The starting design was a 114-residue nanobody modelled against an antibiotic biosynthesis monooxygenase from Pseudomonas alcaligenes. It lay across a helical stretch of the target and a neighbouring strand. Every statement here about structure and binding came from calculation, not experiment.

Target sequence: MPQAIVGLVSCQAMRNQAATLEQRLVELQQRILTDAACQGCELLRQGEVWQLRGLWVSRQALEANLRLPHLQEMLGRLLGEGLVQRLELYQEASGFSRSSGG

Starting nanobody: QVQLVESGGGLVQAGGSLRLSCAASGSTSSIIIMGWYRQAPGKQRELVAAILLSGRIVYADSVKGRFTLSRDNAKNTVYLQMNSLKPEDTAVYYCNVLGYGNYWGQGTQVTVSS

The two are predicted to dock like this:
Amino acid sequence: MPQAIVGLVSCQAMRNQAATLEQRLVELQQRILTDAACQGCELLRQGEVWQLRGLWVSRQALEANLRLPHLQEMLGRLLGEGLVQRLELYQEASGFSRSSGG
Amino acid sequence: QVQLVESGGGLVQAGGSLRLSCAASGSTSSIIIMGWYRQAPGKQRELVAAILLSGRIVYADSVKGRFTLSRDNAKNTVYLQMNSLKPEDTAVYYCNVLGYGNYWGQGTQVTVSS
């Protein structure tokens, strides 16, 4: 069975841009939740670092979502509006391996 | 895995030009955004320019009209043409590639003397 994957959109806000960045990330969160392969997506904040944490049925589903024109446009807006010192994308597996004691 | 090779930095007089390049290799089908950030000593890292899969290009306000980003899809390479350089453009410039992973170049120094 394909293993569920966690996709992270991690942003560090530019000075004085946290409110606008949050608004854009809420918009992105809502768009991501329209994908049937997304099992959930939460927006987390720690200081000036924001993360959208999405749970996806598979790596292929996450990767397909990232390539959608509207997703691309929303990421480009974050960059072009000067809201972030960085925009980073991460993936991590969410399952456990149950191999023989290994 | 994506490997990045940056080139083109150096020392130039104010008003001069430089061209940076960043060539990506390896699992390049995973790339969705390529671009450049820069960081001067004691400053926050900032976006300079980025190009999306659609071909849309975004620029920092401070470089609009002076810098031009272009992409050679066949070579998975982006070029940053930097014209009318100013001392405040002095920084380490980092290639950044976003896709199914996040990759940063080692950085190339650009120094603009007055």
């Amino acid at each position: 069975m394909p293993q569920a994957i966690v996709g992270l959109v991690s942003c560090q806000a530019m000075r004085n841009q946290a409110a606008t960045l949050e608004q854009r990330l809420v918009e992105l969160q809502q768009r991501i939740l329209t994908d049937a392969a997304c099992q959930g997506c939460e927006l987390l904040r720690q200081g000036e670092v924001w993360q959208l944490r999405g749970l996806w049925v598979s790596r292929q589903a996450l990767e397909a979502n990232l390539r959608l024109p509207h997703l691309q446009e929303m990421l480009g807006r974050l960059l072009g509006e000067g809201l972030v010192q960085r925009l980073e994308l991460y993936q991590e597996a969410s399952g456990f391996s149950r191999s023989s004691g290994g | 895995q994506v490997q990045l090779v940056e080139s083109g930095g150096g020392l130039v007089q104010a008003g001069g030009s430089l061209r940076l390049s960043c060539a990506a290799s390896g699992s390049t089908s995973s790339i969705i955004i390529m671009g450049w950030y820069r960081q001067a000593p004691g400053k926050q890292r900032e976006l300079v320019a980025a190009i999306l899969l659609s071909g849309r290009i975004v620029y920092a306000d401070s470089v609009k009209g002076r810098f031009t980003l272009s992409r050679d899809n066949a070579k998975n390479t982006v070029y940053l043409q930097m014209n009318s350089l100013k001392p405040e453009d002095t920084a380490v410039y980092y290639c950044n590639v976003l896709g199914y992973g996040n990759y940063w170049g080692q950085g190339t120094q650009v120094t603009v003397s007055s």

Residues are numbered sequentially along each chain, not by an antibody scheme. The binder's CDR1 and CDR2 loops faced the helical surface, with Ile33 against the target's Leu75 and Leu79, and Leu52 and Leu53 around its Gln72. In CDR3, Leu98 rested on the target's strand residues Leu87 and Leu89, while Tyr100 reached its Glu63, Leu66 and Arg67. Framework residues met the strand too. This design was the first baseline, the standard for comparison until something surpassed it.

With p.Tyr59Trp and p.Asn102Phe in place, the binder was predicted to underperform the baseline by a wide margin. Tyr59 in CDR2 had only grazed the target's Gly80, and Asn102 in CDR3 had lain against its Glu88. The variant could not be placed reliably. A phenyl ring is a poor partner for a carboxylate, but either swap could have been responsible.

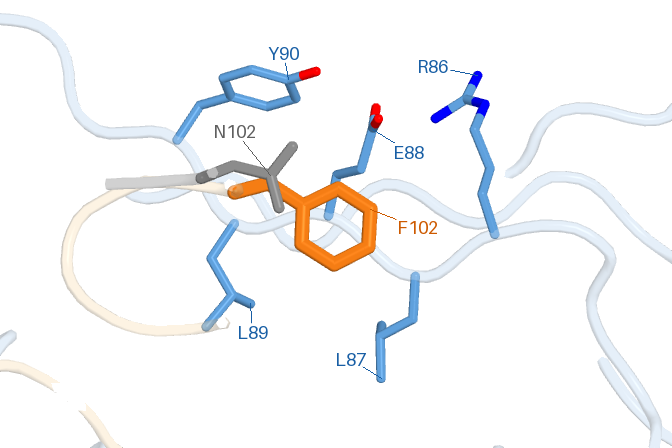
The p.Asn102Phe swap, laid onto the earlier pose beside target residues Arg86 to Tyr90, with the old side chain gray, the new one orange and the target blue. Each close-up shows one of several predicted models, with close polar atoms joined by dashes; the text follows the consensus of the predictions, so the two can differ.

The next design combined p.Ile32His, p.Leu52Thr and p.Arg56Lys, and was a far looser predicted binder than the baseline. Ile32 had skirted the target's Leu66 and Leu89, Leu52 had covered its Gln72 and Gly76, and Arg56 had formed a salt bridge with its Glu73. No dependable pose emerged. Making two hydrophobic side chains polar may have cost too much, although neither change was isolated.

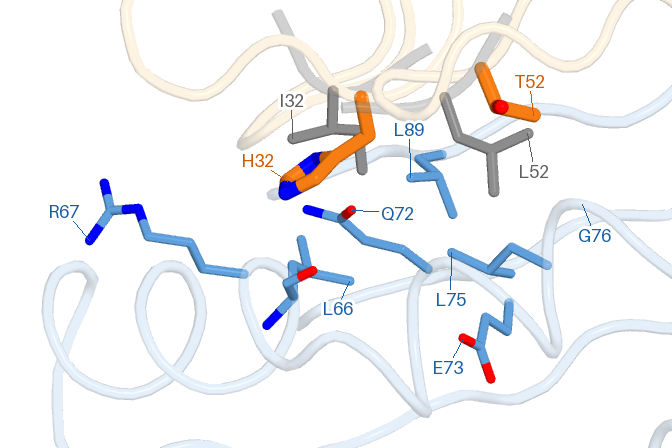
The p.Ile32His and p.Leu52Thr swaps near target residues Leu66, Arg67, Gln72 and Leu75.

Against the target, the p.Leu98Tyr form performed far worse than the baseline in the prediction. The tyrosine kept leucine's contacts with the target's Leu87 and Leu89, added Glu88 and hydrogen-bonded to the Leu87 backbone. However, the binder's Tyr100 lost touch with the target's Leu66. The ring may have bought its extra contacts by disturbing the seating of CDR3.

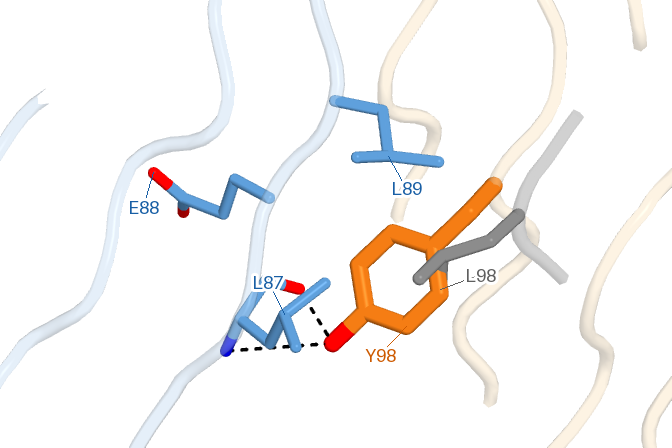
The p.Leu98Tyr swap beside the target's Leu87, Glu88 and Leu89.

With p.Leu52Tyr alone, the binder was computed to fall far below the baseline, and its position became uncertain. Leucine had sat against the target's Gln72 and Gly76. A glycine lets a partner come close to the helix backbone, and a long, rigid ring probably did not fit that close approach.

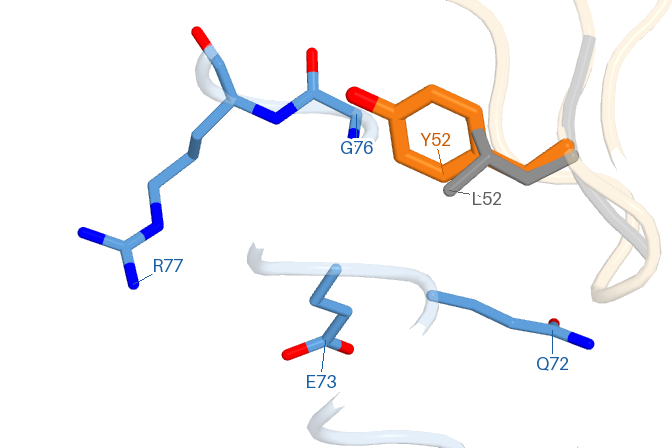
The p.Leu52Tyr swap with the target's Gln72, Glu73, Gly76 and Arg77.

When p.Ser29Asp, p.Arg56Gln and p.Val58Thr were evaluated together, the result was a much looser predicted binder than the baseline. Asp29 preserved a backbone hydrogen bond to the target's Arg67, and Thr58 stayed on its Gly80. Neutral Gln56 gave up the salt bridge and merely brushed the target's Glu73. That loss, or the new hydroxyl at position 58, may have contributed.

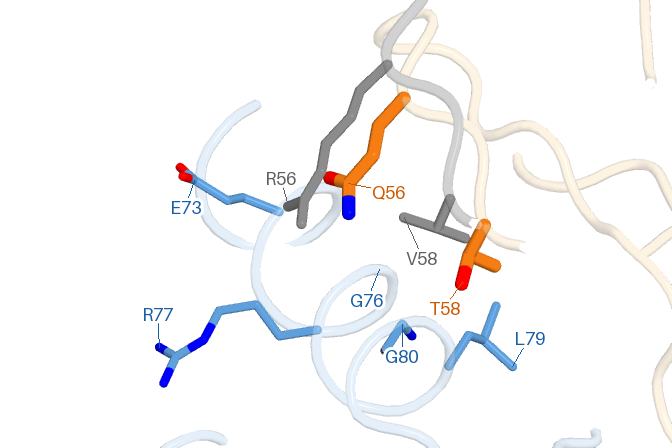
The p.Val58Thr and p.Arg56Gln swaps near the target's Glu73, Gly76 and Gly80.

The form carrying p.Ile31Val and p.Val58Pro fared far worse than the baseline in the model. Shortening residue 31 removed a faint contact with the target's Arg67, while residue 58 exchanged the target's Gly80 for Leu79. These small differences hardly explained the drop, though proline, lacking a backbone NH, may have distorted the edge of CDR2.

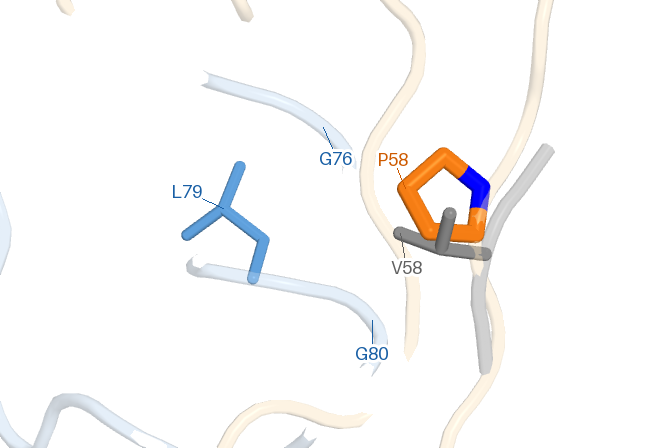
The p.Val58Pro swap beside the target's Gly76, Leu79 and Gly80.

With p.Ile33Pro and p.Gly99Ala, the binder was expected to trail the baseline badly. Ile33 had supplied hydrophobic contact with the target's Leu75 and Leu79, and Gly99 had lain just within reach of its Leu89. Both swaps restrict a loop's backbone, which may be why the model found no convincing arrangement.

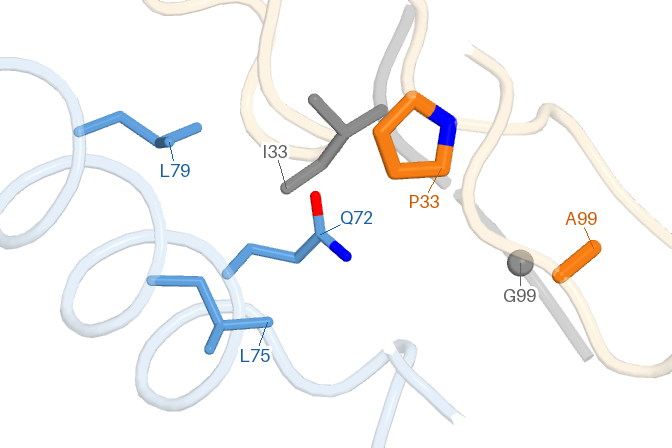
The p.Ile33Pro and p.Gly99Ala variant, laid onto the earlier pose near the target's Gln72, Leu75 and Leu79.

Next came p.Ser54Thr with p.Tyr59Asp, giving a tighter predicted binder than the baseline. Ser54 had made no lasting contact, whereas threonine, larger by a methyl group, settled against the target's Gln72. Asp59 remained peripheral, near the target's Gly80. The binder's Tyr100 also lost its hydrogen bond to the target's Arg67 and gained contact with Leu62, Leu89 and Tyr90, suggesting a more hydrophobic seat. Credit could not be divided, and both swaps entered the baseline.

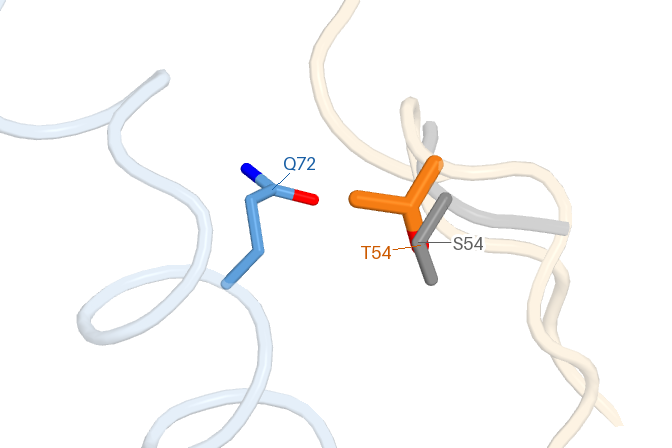
The p.Ser54Thr swap beside the target's Gln72.

Against the target, the form with p.Ile32Phe, p.Leu52Met and p.Asn102Ser was computed to perform better than this new baseline. Residue 32 went from touching the target's Arg67 and Leu89 to touching Leu66 and Arg67. Met52 kept the target's Gly76 and reached Leu75, perhaps because a flexible, unbranched chain could follow the helix where tyrosine could not. Ser102 retained asparagine's hydrogen bond to the target's Leu89 backbone. Although the binder's Ile33 slipped off the target's Leu79, the three swaps succeeded as a group and were carried forward.

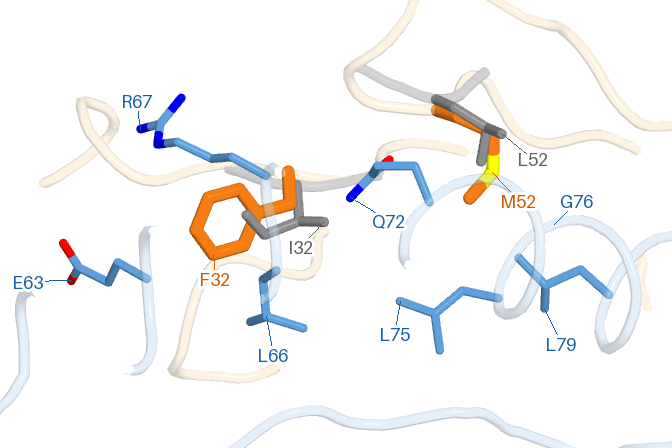
The p.Ile32Phe and p.Leu52Met swaps among target residues including Leu66, Arg67, Leu75 and Gly76.

With p.Ile33Val, p.Ala50Tyr and p.Thr54Gly, the binder dropped far beneath the baseline in the prediction and had no well-defined pose. Ile33 and Ala50 had both lightly touched the target's Leu79, and Thr54 had leaned on its Gln72. A tyrosine in alanine's space may have crowded the helix, while the other swaps trimmed away contact surface.

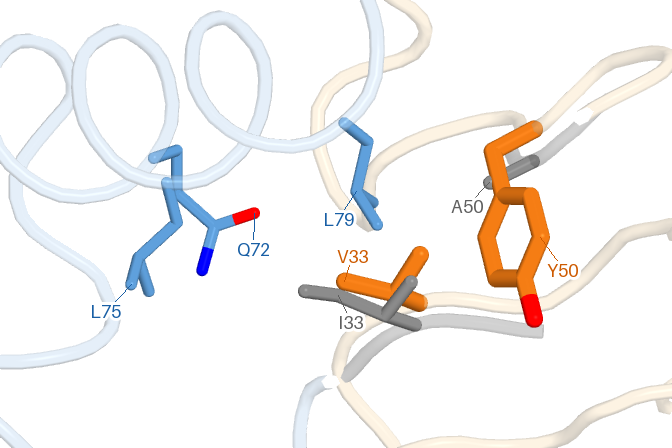
The p.Ile33Val and p.Ala50Tyr swaps facing the target's Gln72, Leu75 and Leu79.

The single swap p.Tyr100Phe produced a tighter predicted binder than the baseline. Tyrosine had contacted the target's Leu62, Leu66 and Gln91; phenylalanine kept these and added Glu63, Leu89 and Tyr90. Removing the hydroxyl apparently let the ring settle further between helix and strand, without a polar group to satisfy. Elsewhere, the binder's Ser30 gained a hydrogen bond to the target's Glu63 and Ile33 regained the target's Leu79, though Ser102 lost its bond to the strand backbone. Phe100 joined the baseline.

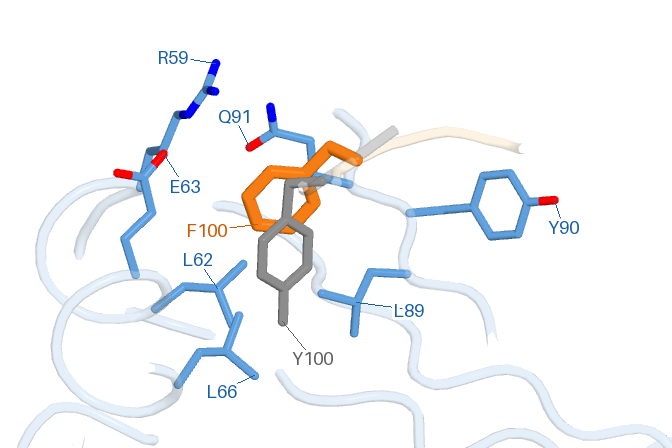
The p.Tyr100Phe swap amid target residues including Leu62, Leu66, Leu89, Tyr90 and Gln91.

The p.Ser30Gly form performed on a par with the baseline in the model. Glycine forfeited the hydrogen bond to the target's Glu63 and made no persistent contact instead. The bond was evidently worth little, as is common where water can replace a partner. Serine was retained.

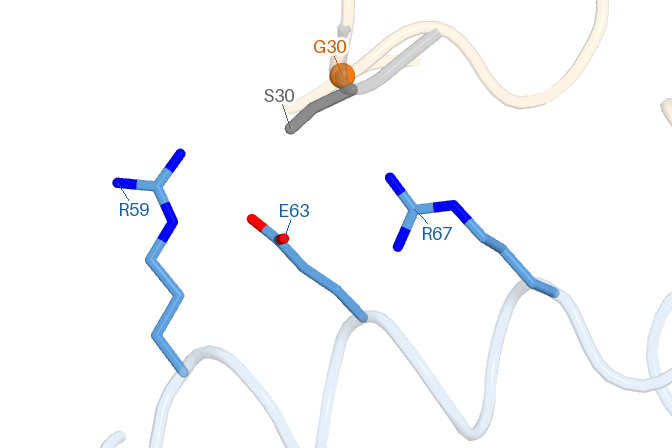
The p.Ser30Gly swap near the target's Arg59, Glu63 and Arg67.

With p.Leu98Tyr and p.Ser102Arg, the binder was predicted to underperform the baseline severely. Leu98 had spanned the target's Leu87, Glu88 and Leu89, but tyrosine held only Leu87. Arg102 replaced serine's hydrogen bond to the target's Glu88 with one to the Leu87 backbone, lying against Glu88 without a salt bridge. The binder's Gln44 also lost the target's Met14 and Arg15, suggesting that the added bulk had displaced the framework.

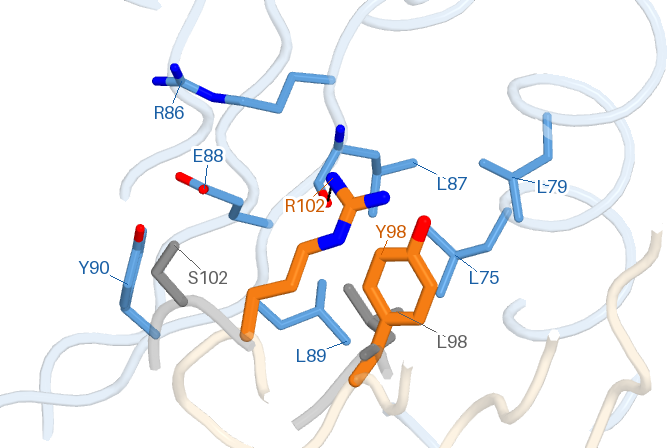
The p.Leu98Tyr and p.Ser102Arg swaps along target residues Arg86 to Tyr90.

Pairing p.Leu98Tyr with p.Phe100Tyr gave a far looser predicted binder than the baseline. Tyr98 kept its strand contacts and again bonded to the target's Leu87 backbone. Tyr100 hydrogen-bonded to the target's Glu63 and touched Arg59, but abandoned Leu62, Leu66, Leu89 and Tyr90. As the separate comparisons of these residues had suggested, new hydrogen bonds seemed poor compensation for a good hydrophobic fit.

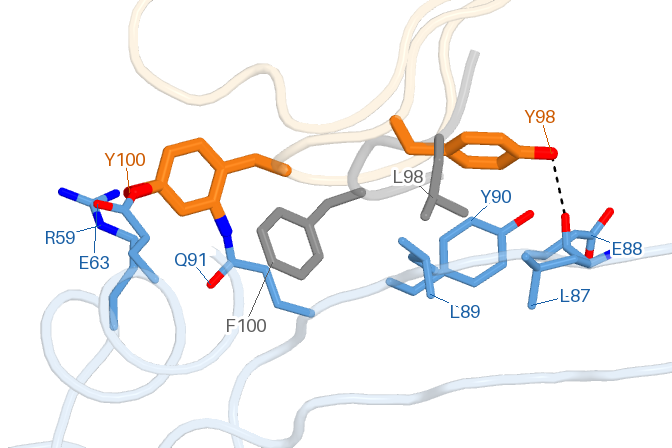
The p.Phe100Tyr and p.Leu98Tyr swaps with target residues Arg59, Glu63 and Leu87 to Gln91.

Against the target, the form with p.Ser30Thr, p.Arg56Tyr and p.Leu98Ile was computed to do worse than the baseline. Thr30 lost the hydrogen bond to the target's Glu63, while Tyr56 touched its Glu73, which Arg56 had by then ceased to hold. Ile98 kept the target's Leu87 and Leu89 but not Glu88. The binder's Ile33 also left the target's Leu75. Since the bond at position 30 had appeared dispensable, the altered packing was the likelier cause.

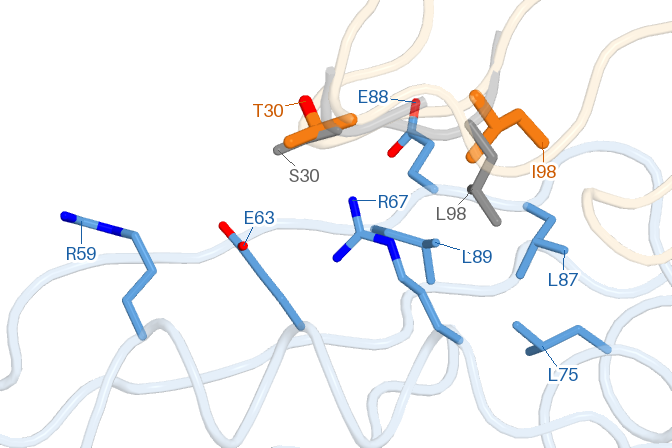
The p.Leu98Ile and p.Ser30Thr swaps near target residues including Glu63, Leu87 and Leu89.

With p.Asn96Phe, p.Phe100Thr and p.Ser102Asn, the binder was expected to underperform the baseline. Phe96 lost asparagine's marginal contact with the target's Leu87, and Asn102 hydrogen-bonded to its Leu89 backbone instead of Glu88. Thr100 only skimmed the target's Glu63 and Gln91. Vacating the hydrophobic site that phenylalanine had filled was a plausible, though not isolated, cause.

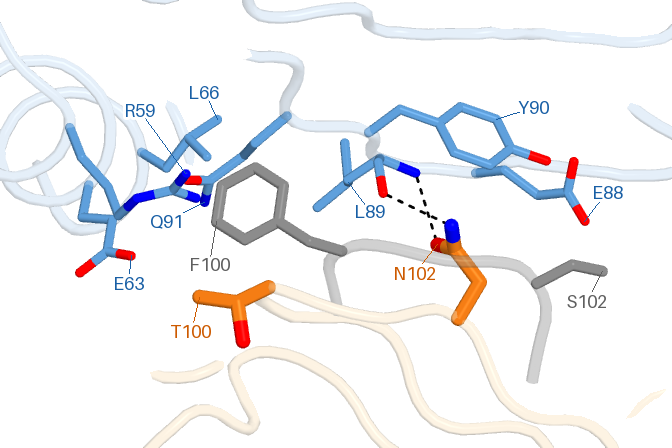
The p.Phe100Thr and p.Ser102Asn swaps with target residues including Glu63, Leu66, Glu88 and Leu89.

The design bearing p.Ser29Asn and p.Ile33Lys was a looser predicted binder than the baseline. Asn29 kept the backbone hydrogen bond to the target's Arg67, an interaction that needs no particular side chain. Lys33 still touched the target's Leu79 but lost Leu75. A charged group probably suited this leucine surface less well than isoleucine had.

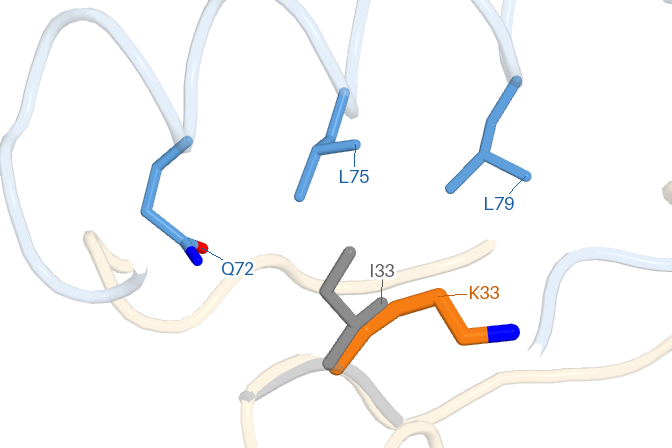
The p.Ile33Lys swap beside the target's Gln72, Leu75 and Leu79.

The form with p.Leu53Tyr and p.Val58Thr performed far worse than the baseline in the prediction. Tyr53 reproduced leucine's contacts with the target's Arg67 and Gln72, while Thr58 kept its Gly80 but lost Gly76. The binder's Arg56 recovered its salt bridge with the target's Glu73, yet Ile33, Tyr37 and Gln44 all shed contacts. The scattered losses hinted at a shifted pose, without showing which swap caused it.

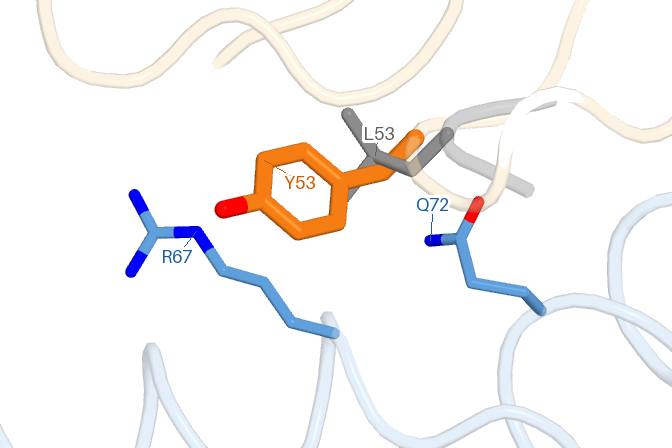
The p.Leu53Tyr swap beside the target's Arg67 and Gln72.

With p.Phe32Trp in place, the binder was modelled as underperforming the baseline. Tryptophan retained the target's Glu63, Arg67 and Leu89 but lost Leu66. The binder's Ser29 and Ser30 lost their hydrogen bonds, and Ile33 came away from the target's Leu75. The larger ring seemed to have nudged CDR1 out of position.

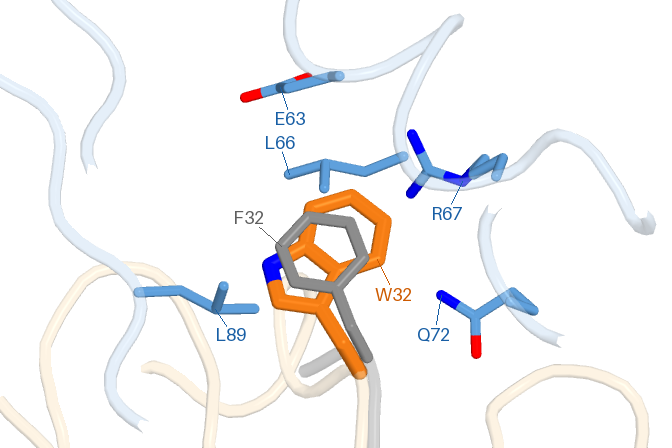
The p.Phe32Trp swap among the target's Glu63, Leu66, Arg67, Gln72 and Leu89.

The best design overall was therefore the one completed by p.Tyr100Phe, which also carried p.Ile32Phe, p.Leu52Met, p.Ser54Thr, p.Tyr59Asp and p.Asn102Ser. It was predicted to bind far better than the starting nanobody, with a confidently modelled interface.

Final nanobody: QVQLVESGGGLVQAGGSLRLSCAASGSTSSIFIMGWYRQAPGKQRELVAAIMLTGRIVDADSVKGRFTLSRDNAKNTVYLQMNSLKPEDTAVYYCNVLGFGSYWGQGTQVTVSS

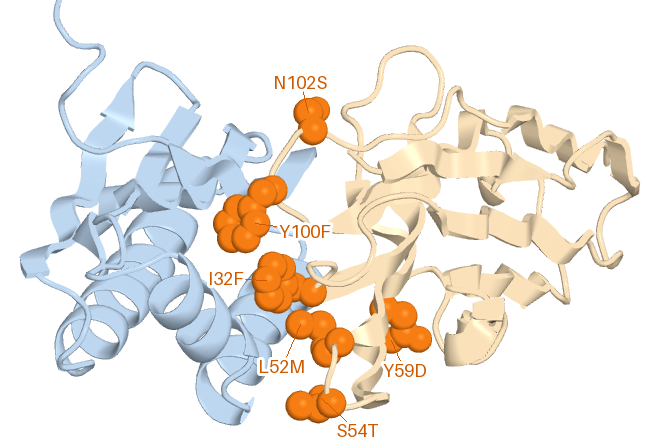
The whole final complex, with the target pale blue, the binder pale orange and the side chains that differ from the start as orange spheres.

The predictions favored closely fitted hydrophobic side chains between the target's helical surface and its strand. The clearest preferences in the binder were phenylalanine over tyrosine at 100, against the target's Leu62, Leu66, Leu89 and Tyr90; phenylalanine over tryptophan at 32, against its Leu66 and Arg67; and leucine over tyrosine at 98, on its Leu87 and Leu89. With support mostly from combined swaps, they also favored Ile33 and Met52 by the target's Leu75, Leu53 and Thr54 at its Gln72, Val58 over its helix glycines, and a small polar residue at 102 beside its Glu88. The binder's framework residues Tyr37, Gln44, Arg45 and Trp104 completed the contact along the strand.

The predictions disfavored tyrosine at binder positions 52 and 98, and designs with proline at 33 or 58, lysine at 33 or threonine at 58 also fared poorly. The hydrogen bond from Ser30 was expendable, and extra polar contacts did not rescue designs whose hydrophobic packing had loosened.